# An antibody Fv against a charged surface of a sugar O-acetyltransferase

A surface that mixes charged and nonpolar groups poses a problem of placement. A binder must cover the nonpolar patches while leaving the neighboring charges either paired or in water. The site considered here, on a sugar O-acetyltransferase from the Terrabacteria group, sets arginines and acidic residues around proline and valine side chains. All structures are models, and the effects on binding are estimates that no experiment has tested.

Target sequence: MGEGVEILGPLYVDYGYNVSIGAGSFINHGAYLMDGAPIRIGEHVFIGPNFGAYTAQHPLTVEERNAGLERALPITIEDDVWIGGDVTVLPGVTVGRGAVIGAGSVVTRDVPAGVVAAGNPCRVLREITECDRPACGRETE

Starting Fv: VH: EVQLQQSGAELVRPGASVKLSCTASGFTFTDHWMHWVKQRPEQGLEWIGRINPENGDTRYAPKFQDKATITADTSSNTAYLQLSSLTSEDTAVYYCTRSHPSVKFVLAYWGQGTTLTVSS VL: DIQMTQTTSSLSASLGDRVTISCRASQDVDDALNWYQQKPDGTVKLLIYYAKLRQSGVPSRFSGSGSGTDYSLTISNLEQEDIATYFCQQSDDDTVTFGGGTKVEIK

Predicted starting complex, target first:
């Protein structure tokens, strides 16, 4: 774990040793990190309560599932990402640097850097621009 | 600067095998997927498959499952495409590509292409 | 497999024209749709990804639009350097397929 990492319990993990968390990151209450494959959380990542990162996937067919087949795919949360409460991230997903994930989202595919995304399934809503800063547009006053 | 330098043109006989190379620089090789794409004359682009250099995991388009083998050598930052049992249908330009930093099936950077000619 | 159709294989336009290139997917690709430029010398560059996001370094005259099954690439002010073939590509999950390409020429 990096310096200045803060995690509010409870925190649930499968193994623990496949999780890495970069400096300055914060994880709120109730996270479950299913680290059957690596879960990499970058620096200055802010994660709301009840976050779920699920790396394991079972087959869709009954025959394969009953045969015990499964795979684990890594999850990566890049630096400066903000994840709202009650967000679930599915196997193999990368959330790009500086993205904002709206509360309640189910992230089923990669999210580009620097966007706002939300929903189930999670979709990009728009890019984050300089006009998202509080000072933008205030010169008319 | 991200750079993908591909090996030179190849002229090979039907039935042979060939191994094309793609040497990467300007980024951490193990952090990004590498893809291979085929382009025949007067035809569109076809995705062959990809590799995750960190762990060697590969996936192939169904058409190329028995034709192509993708490997990576992390000590030389080089991805390879091996094509077996060559026929005239394999005559094409082959591109290596690197994924976009945040979206793995977006092909953000492309090599210059390698021309393969299969001729008797 | 998701099939990508670019019904226009070639078009001619004048410098300064607004050029629109269409791409249709055989099913909803949920904005997982990308555009590439291939110059006559074979050089390929990513222009647009996730339907509307412009890749770094790509001139602002290039823009993407559409949703569901129907997508477009627009060049708002055609320049000589834009002579190229343009390909759409879907990137849903484990599959990658390309459209057949649209060649842009100066008339």
């Amino acid at each position: 774990m990096g310096e200045g990492v803060e995690i509010l319990g409870p925190l649930y993990v499968d193994y623990g040793y496949n999780v890495s968390i970069g400096a300055g990151s914060f994880i709120n209450h109730g996270a479950y990190l299913m680290d059957g494959a690596p879960i990499r959380i970058g620096e200055h990542v802010f994660i709301g309560p009840n976050f779920g990162a699920y790396t394991a996937q079972h087959p869709l067919t009954v025959e394969e599932r009953n045969a015990g087949l499964e795979r684990a795919l890594p999850i990566t949360i890049e630096d400066d990402v903000w994840i709202g409460g009650d967000v679930t991230v599915l196997p193999g997903v990368t959330v790009g640097r500086g993205a904002v994930i709206g509360a309640g989202s189910v992230v089923t595919r990669d999210v580009p850097a620097g966007v706002v995304a939300a929903g189930n399934p999670c979709r990009v809503l728009r890019e984050i621009t300089e006009c998202d800063r509080p000072a933008c547009g205030r010169e008319t006053e | 600067e991200v750079q993908l330098q591909q090996s030179g043109a190849e002229l090979v006989r039907p039935g042979a095998s060939v191994k094309l190379s793609c040497t990467a620089s300007g980024f951490t090789f193990t952090d990004h997927w590498m893809h291979w794409v085929k382009q025949r004359p007067e035809q569109g682009l076809e995705w062959i498959g990809r590799i995750n250099p960190e762990n060697g995991d590969t996936r192939y388009a169904p058409k190329f499952q028995d034709k192509a083998t993708i490997t990576a050598d992390t000590s030389s930052n080089t991805a390879y495409l091996q094509l077996s049992s060559l026929t005239s249908e394999d005559t094409a330009v082959y591109y290596c590509t690197r994924s976009h930093p945040s979206v793995k099936f977006v092909l953000a950077y492309w090599g210059q292409g390698t021309t393969l000619t299969v001729s008797s | 497999d998701i099939q990508m159709t670019q019904t226009t294989s070639s078009l001619s336009a004048s410098l300064g024209d607004r050029v629109t290139i269409s791409c249709r997917a055989s099913q909803d690709v949920d904005d997982a749709l990308n555009w590439y430029q291939q110059k006559p010398d074979g050089t390929v560059k990513l222009l647009i990804y996730y339907a509307k996001l412009r890749q770094s370094g790509v001139p602002s005259r290039f823009s993407g639009s559409g949703s569901g099954t129907d997508y477009s690439l627009t060049i708002s002010n055609l320049e000589q350097e834009d002579i190229a073939t343009y390909f759409c590509q879907q990137s849903d999950d484990d599959t990658v397929t390309f459209g057949g390409g649209t060649k842009v020429e100066i008339k």

Numbering is sequential along each chain. Residues marked heavy or light belong to the antibody, as do all substitutions, and unmarked residues belong to the target. Each variant is built on and compared with the current lead, initially the starting Fv.

## CDR-H3 and the neighboring light-chain loops

Heavy Ser102Asp/light Leu53Gly is predicted to be severely damaging. In the starting model, heavy Ser102 in CDR-H3 lies against Pro112 and hydrogen-bonds to the Ala113 backbone, while light Leu53 in CDR-L2 covers Pro112, Val115 and Glu127. The variant has no reliable docked structure. Either a poorly solvated carboxylate or the loss of the leucine's cover could be responsible.

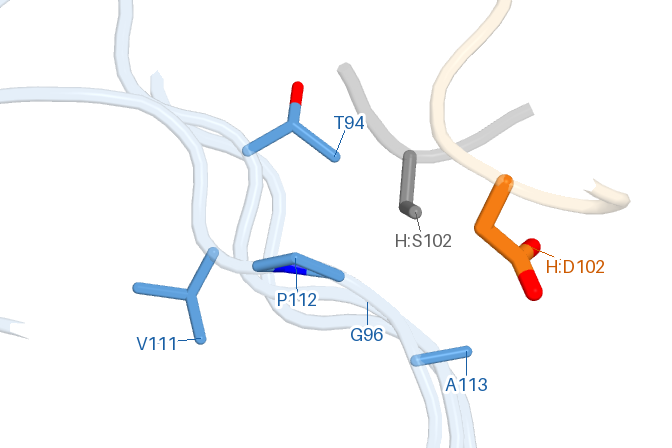
Heavy Ser102Asp near Thr94, Pro112 and Ala113, with the old side chain gray, the new one orange and target residues blue. The close-ups each come from a single predicted structure, whose polar contacts are dashed; a bond that most other predictions lack is treated as absent in the text.

Heavy Pro101Asp/light Val29Ile/light Asp30Gly comes out ahead in the prediction and becomes the current lead. In CDR-L1, light Asp30 gives up its salt bridges to Arg109 and Arg123, which the glycine only grazes. Light residue 29 still brushes Arg109, and heavy Asp101 gains marginal contact with Glu78. Elsewhere, light Asp94 pairs with Arg71. These contacts do not clearly explain the gain, but the light Asp30 bridges appear dispensable.

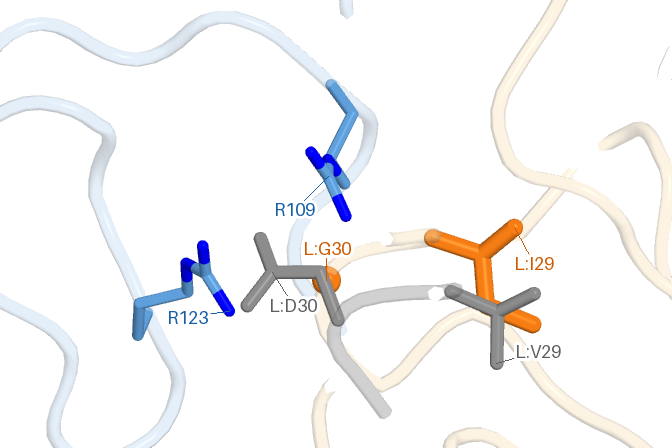
Light Asp30Gly and Val29Ile beside Arg109 and Arg123.

With heavy Val103Leu/Lys104Leu, predicted binding is far weaker, and the model finds no dependable pose. In the current lead, heavy Val103 rests on Asp110 and Pro112. Heavy Lys104 hydrogen-bonds to Thr94 and the Gly92 backbone, and holds Asp110 through both a salt bridge and its own backbone. Leucine cannot replace the ammonium group, a likely cause, although the larger residue at heavy 103 may also crowd the site.

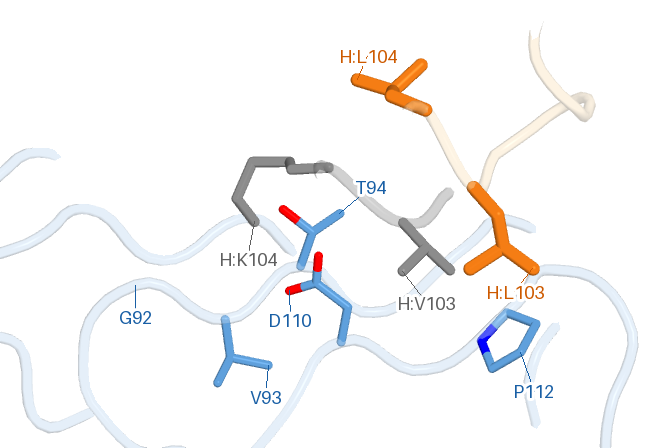
Heavy Val103Leu and Lys104Leu with Gly92, Thr94, Asp110 and Pro112.

Light Ile29Phe/Tyr50Arg is predicted to be tolerated, with essentially no change, and is not retained. Light Phe29 packs against Arg109 and bonds to it through the backbone. Light Arg50 keeps the tyrosine's contacts with Pro112 and Val124 and adds a hydrogen bond to the Asp110 backbone. Light Asp31 also pairs with Arg123, and light Lys52 reaches Val124. The extra contacts bring no net advantage, perhaps because desolvation offsets them.

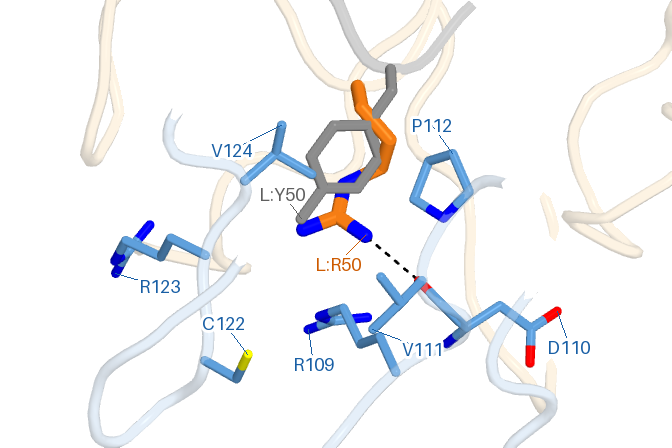
Light Tyr50Arg among Asp110, Pro112 and Val124.

Light Ile29Thr/Tyr49Arg/Leu53Thr is expected to hurt badly, leaving no credible pose. Light Ile29 has little contact to lose, but the framework residue light Tyr49 and light Leu53 both lie on Pro112. Charged or smaller polar replacements probably make a poor cover for the proline ring.

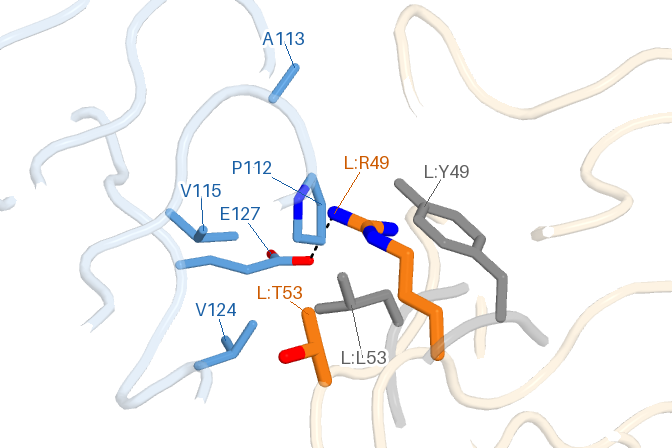
Light Leu53Thr and Tyr49Arg near Pro112, Val115 and Glu127.

## The heavy-chain periphery and CDR-L2

Predicted binding is stronger with heavy His32Tyr/Asn55Asp, which is carried forward. Neither position, in CDR-H1 and CDR-H2 respectively, makes a persistent target contact before or after, and the light Asp94 bridge to Arg71 disappears. The contacts leave this improvement unexplained.

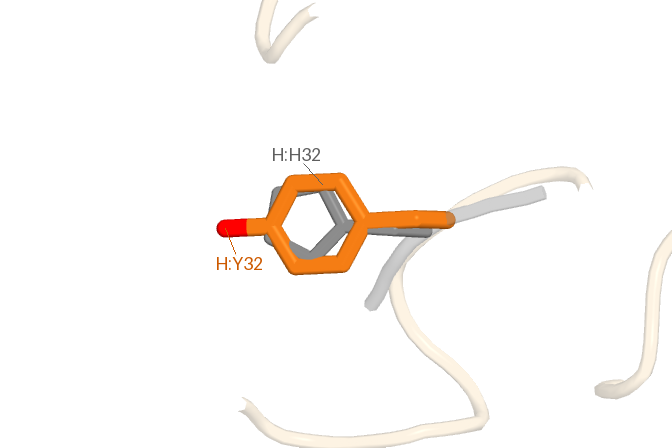
Heavy His32Tyr, with no target residue close enough to draw.

Heavy Ser102Ile/light Tyr50Glu/light Leu53Glu falls far behind in the prediction and cannot be docked with confidence. All three original residues touch Pro112. Isoleucine removes the serine hydroxyl and adds bulk, while the glutamates bring charge to Val124 and Val115, one of them close to Glu127. Any of these mismatches could contribute.

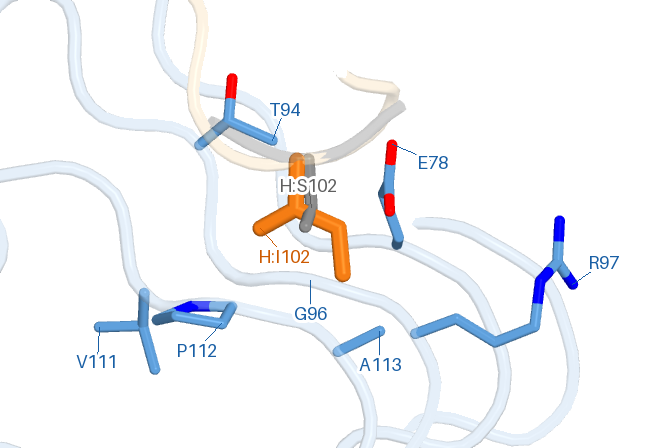
Heavy Ser102Ile, laid onto the earlier design's pose, near Thr94, Val111, Pro112 and Ala113.

Light Ala51Val/Lys52Phe is predicted to be advantageous and becomes the current lead. Neither original residue holds a steady contact, nor does light Val51, but light Phe52 packs against Val124 and Arg126. An aromatic ring suits both a valine and the flat face of an arginine, and may extend the covered surface. Light Asp31 and Ala32 also settle against Arg123 and Arg109 respectively, and light Tyr50 bonds to the Asp110 backbone.

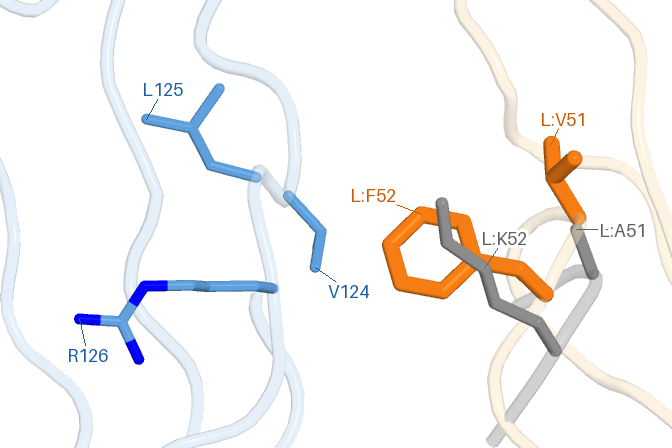
Light Lys52Phe and Ala51Val beside Val124, Leu125 and Arg126.

## Residues behind the contact surface

Heavy Ala108Gly/light Thr95Val is expected to help and is retained. These CDR-H3 and CDR-L3 positions stay clear of the target. Heavy Ser102, however, trades its bond to the Ala113 backbone for one to the Val111 backbone and now rests on Thr94. The benefit may therefore come indirectly, through the seating of CDR-H3.

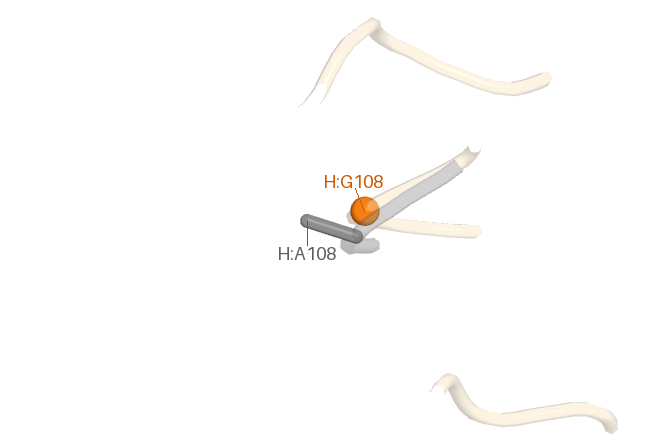
Heavy Ala108Gly, with no target residue within drawing range.

Light Arg54Lys/Val96Leu comes out behind in the prediction. Both substitutions are conservative, and neither position has a stable target contact in either form. Yet heavy Ser102 leaves Thr94 and Val111 and returns to Pro112 and Ala113, suggesting that its placement responds to changes elsewhere.

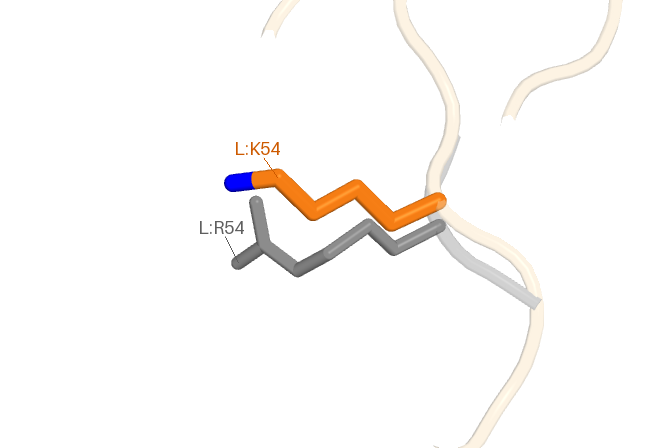
Light Arg54Lys, with no target residue near enough to show.

Heavy Asn52Asp/heavy Phe105Arg/light Arg54Lys is predicted to be highly damaging. None of these positions engages the target steadily, before or after. Nevertheless, heavy Glu54 loses its salt bridge to Arg40, and heavy Ser102 moves from Thr94 and Val111 to Ala113.

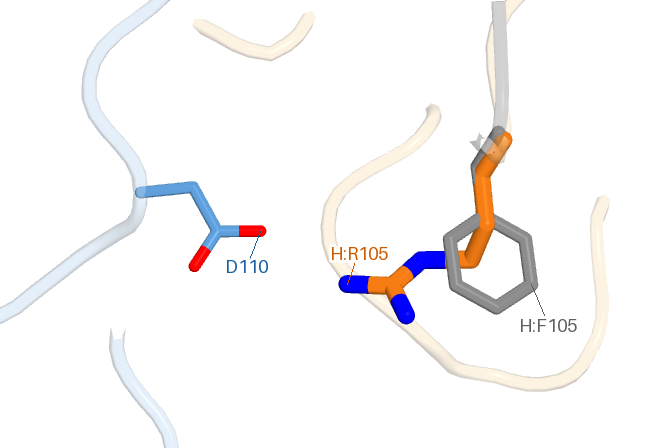
Heavy Phe105Arg near Asp110, with the old binder laid onto the new pose.

Heavy Asn52Asp/Phe105Arg alone also gives much weaker predicted binding, so the light-chain substitution is not needed for the damage. Both positions remain out of contact, but the pose shifts. The Arg40 bridge and the heavy Ser102 contacts with Thr94 and Val111 are again lost, while that serine meets Ala113 and light Asp31 pairs with Arg123.

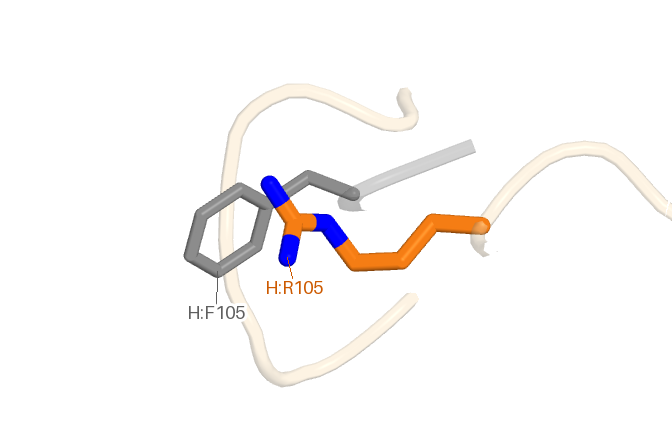
Heavy Phe105Arg, with no target residue close enough to appear.

Heavy His100Tyr/heavy Phe105Arg/light Arg54Lys is expected to hurt greatly. Heavy residue 100 and light residue 54 stay off the target, whereas heavy Arg105 now forms a salt bridge with Asp110. Despite this and other new contacts at Ala113, Arg123 and Leu125, the same links to Arg40, Thr94 and Val111 vanish. Heavy Phe105Arg is common to these three variants, suggesting that the phenylalanine supports CDR-H3 from within, although it is never substituted alone.

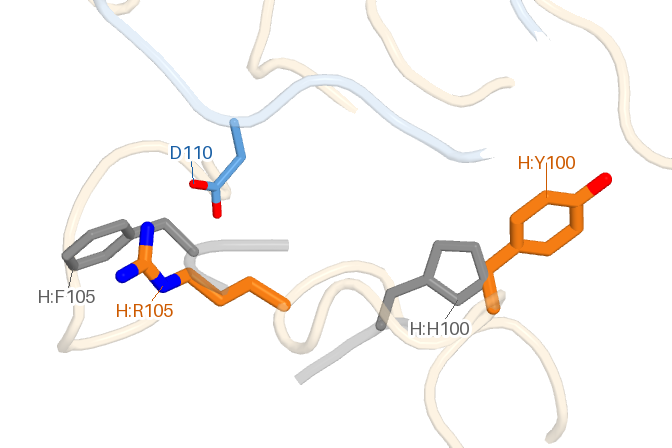
Heavy Phe105Arg and His100Tyr, with Asp110.

## Side-chain fit along the contact surface

For heavy Ser102Gly/light Asp28Pro/light Asp31Glu, predicted binding is weaker. Glycine only skims Thr94, Val111 and their neighbors, without the serine's hydrogen bond, and light Pro28 loses the aspartate's faint contact with Arg123. Light Asp31 bridges to Arg109, packs on Arg123 and bonds to the Val124 backbone, whereas the longer glutamate makes only a bridge to Arg123. Preserving charge thus need not preserve geometry.

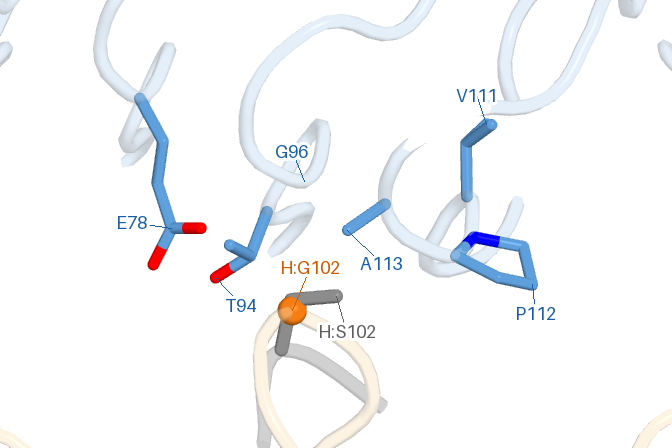
Heavy Ser102Gly near Glu78, Thr94, Gly96 and Val111.

Light Ala32Trp/Leu53Ser comes out far behind in the prediction, with no trustworthy pose. Tryptophan may be too large for the space where light Ala32 meets Arg109, and serine too small and polar to replace the leucine over Pro112, Val115 and Glu127.

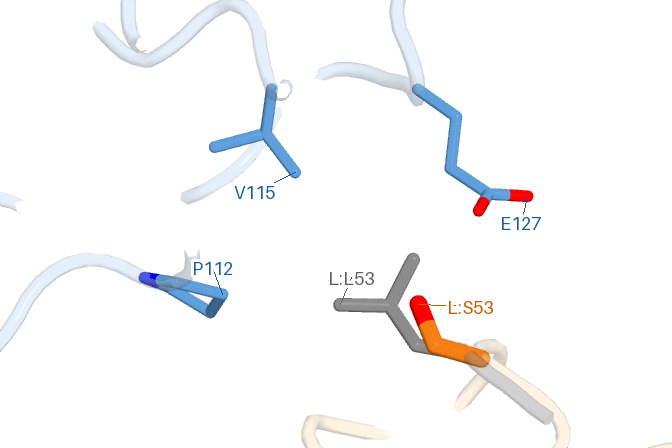
Light Leu53Ser, laid onto the earlier design's pose, with Pro112, Val115 and Glu127.

Light Phe52Tyr/Asp92Ser is predicted to be damaging. The tyrosine bonds to the Leu125 backbone in place of the phenylalanine's packing on Val124 and Arg126. In CDR-L3, the light Asp92 salt bridge to Arg109 becomes a serine hydrogen bond. Light Ile29 gains a backbone bond to Arg109, but heavy Ser102 loses Thr94 and Val111. The new bonds seem not to repay the lost packing and charge pairing.

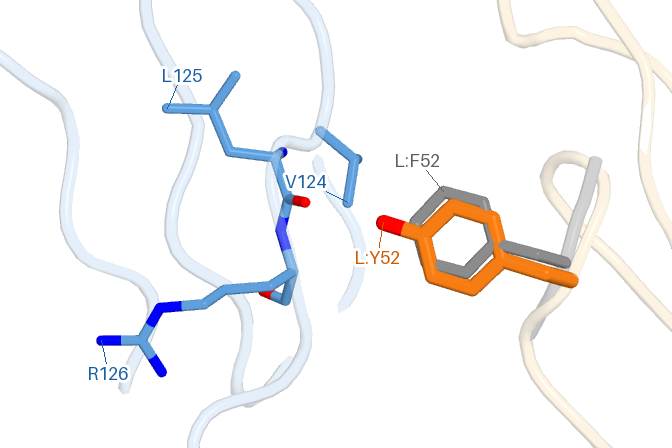
Light Phe52Tyr beside Val124, Leu125 and Arg126.

## The resulting interface

The best design overall carries heavy His32Tyr/Asn55Asp/Pro101Asp/Ala108Gly and light Val29Ile/Asp30Gly/Ala51Val/Lys52Phe/Thr95Val. Its interface is modeled with confidence, and its predicted binding is far stronger than that of the starting Fv.

Final Fv: VH: EVQLQQSGAELVRPGASVKLSCTASGFTFTDYWMHWVKQRPEQGLEWIGRINPEDGDTRYAPKFQDKATITADTSSNTAYLQLSSLTSEDTAVYYCTRSHDSVKFVLGYWGQGTTLTVSS VL: DIQMTQTTSSLSASLGDRVTISCRASQDIGDALNWYQQKPDGTVKLLIYYVFLRQSGVPSRFSGSGSGTDYSLTISNLEQEDIATYFCQQSDDDVVTFGGGTKVEIK

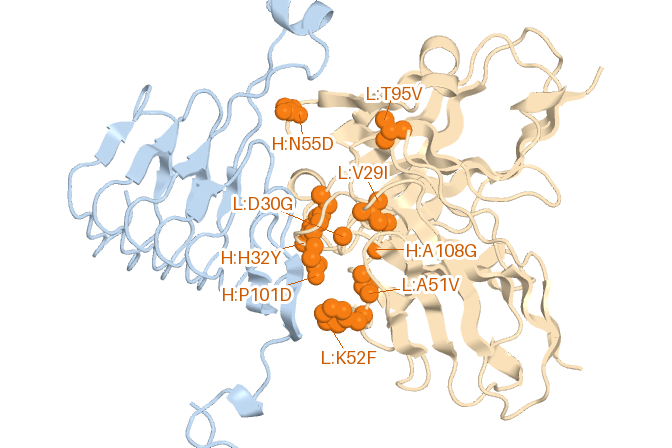
The final complex, with the target pale blue, the binder pale orange and side chains that differ from the start as orange spheres.

Because every variant combines substitutions, preferences at single positions are inferences. The predictions favor a nonpolar and aromatic cover for Pro112, Val115 and Val124, supplied by heavy Val103 and light Tyr49, Tyr50 and Leu53, and extended toward Arg126 by light Phe52. Arginine appears tolerable at light 50. In CDR-H3, they favor a small hydroxyl side chain at heavy 102, by Thr94 and Val111, and a lysine at heavy 104 to meet Gly92, Thr94 and Asp110. Around this center, they favor short carboxylates at light 31 and 92 for Arg109, a small residue at light 32, and heavy Glu54 opposite Arg40.

The predictions argue against small or polar replacements for light Leu53, added bulk or charge at heavy 102, removal of the heavy Lys104 charge, and arginine in place of heavy Phe105. They also disfavor gaining a salt bridge or hydrogen bond at the expense of existing packing or the seating of CDR-H3.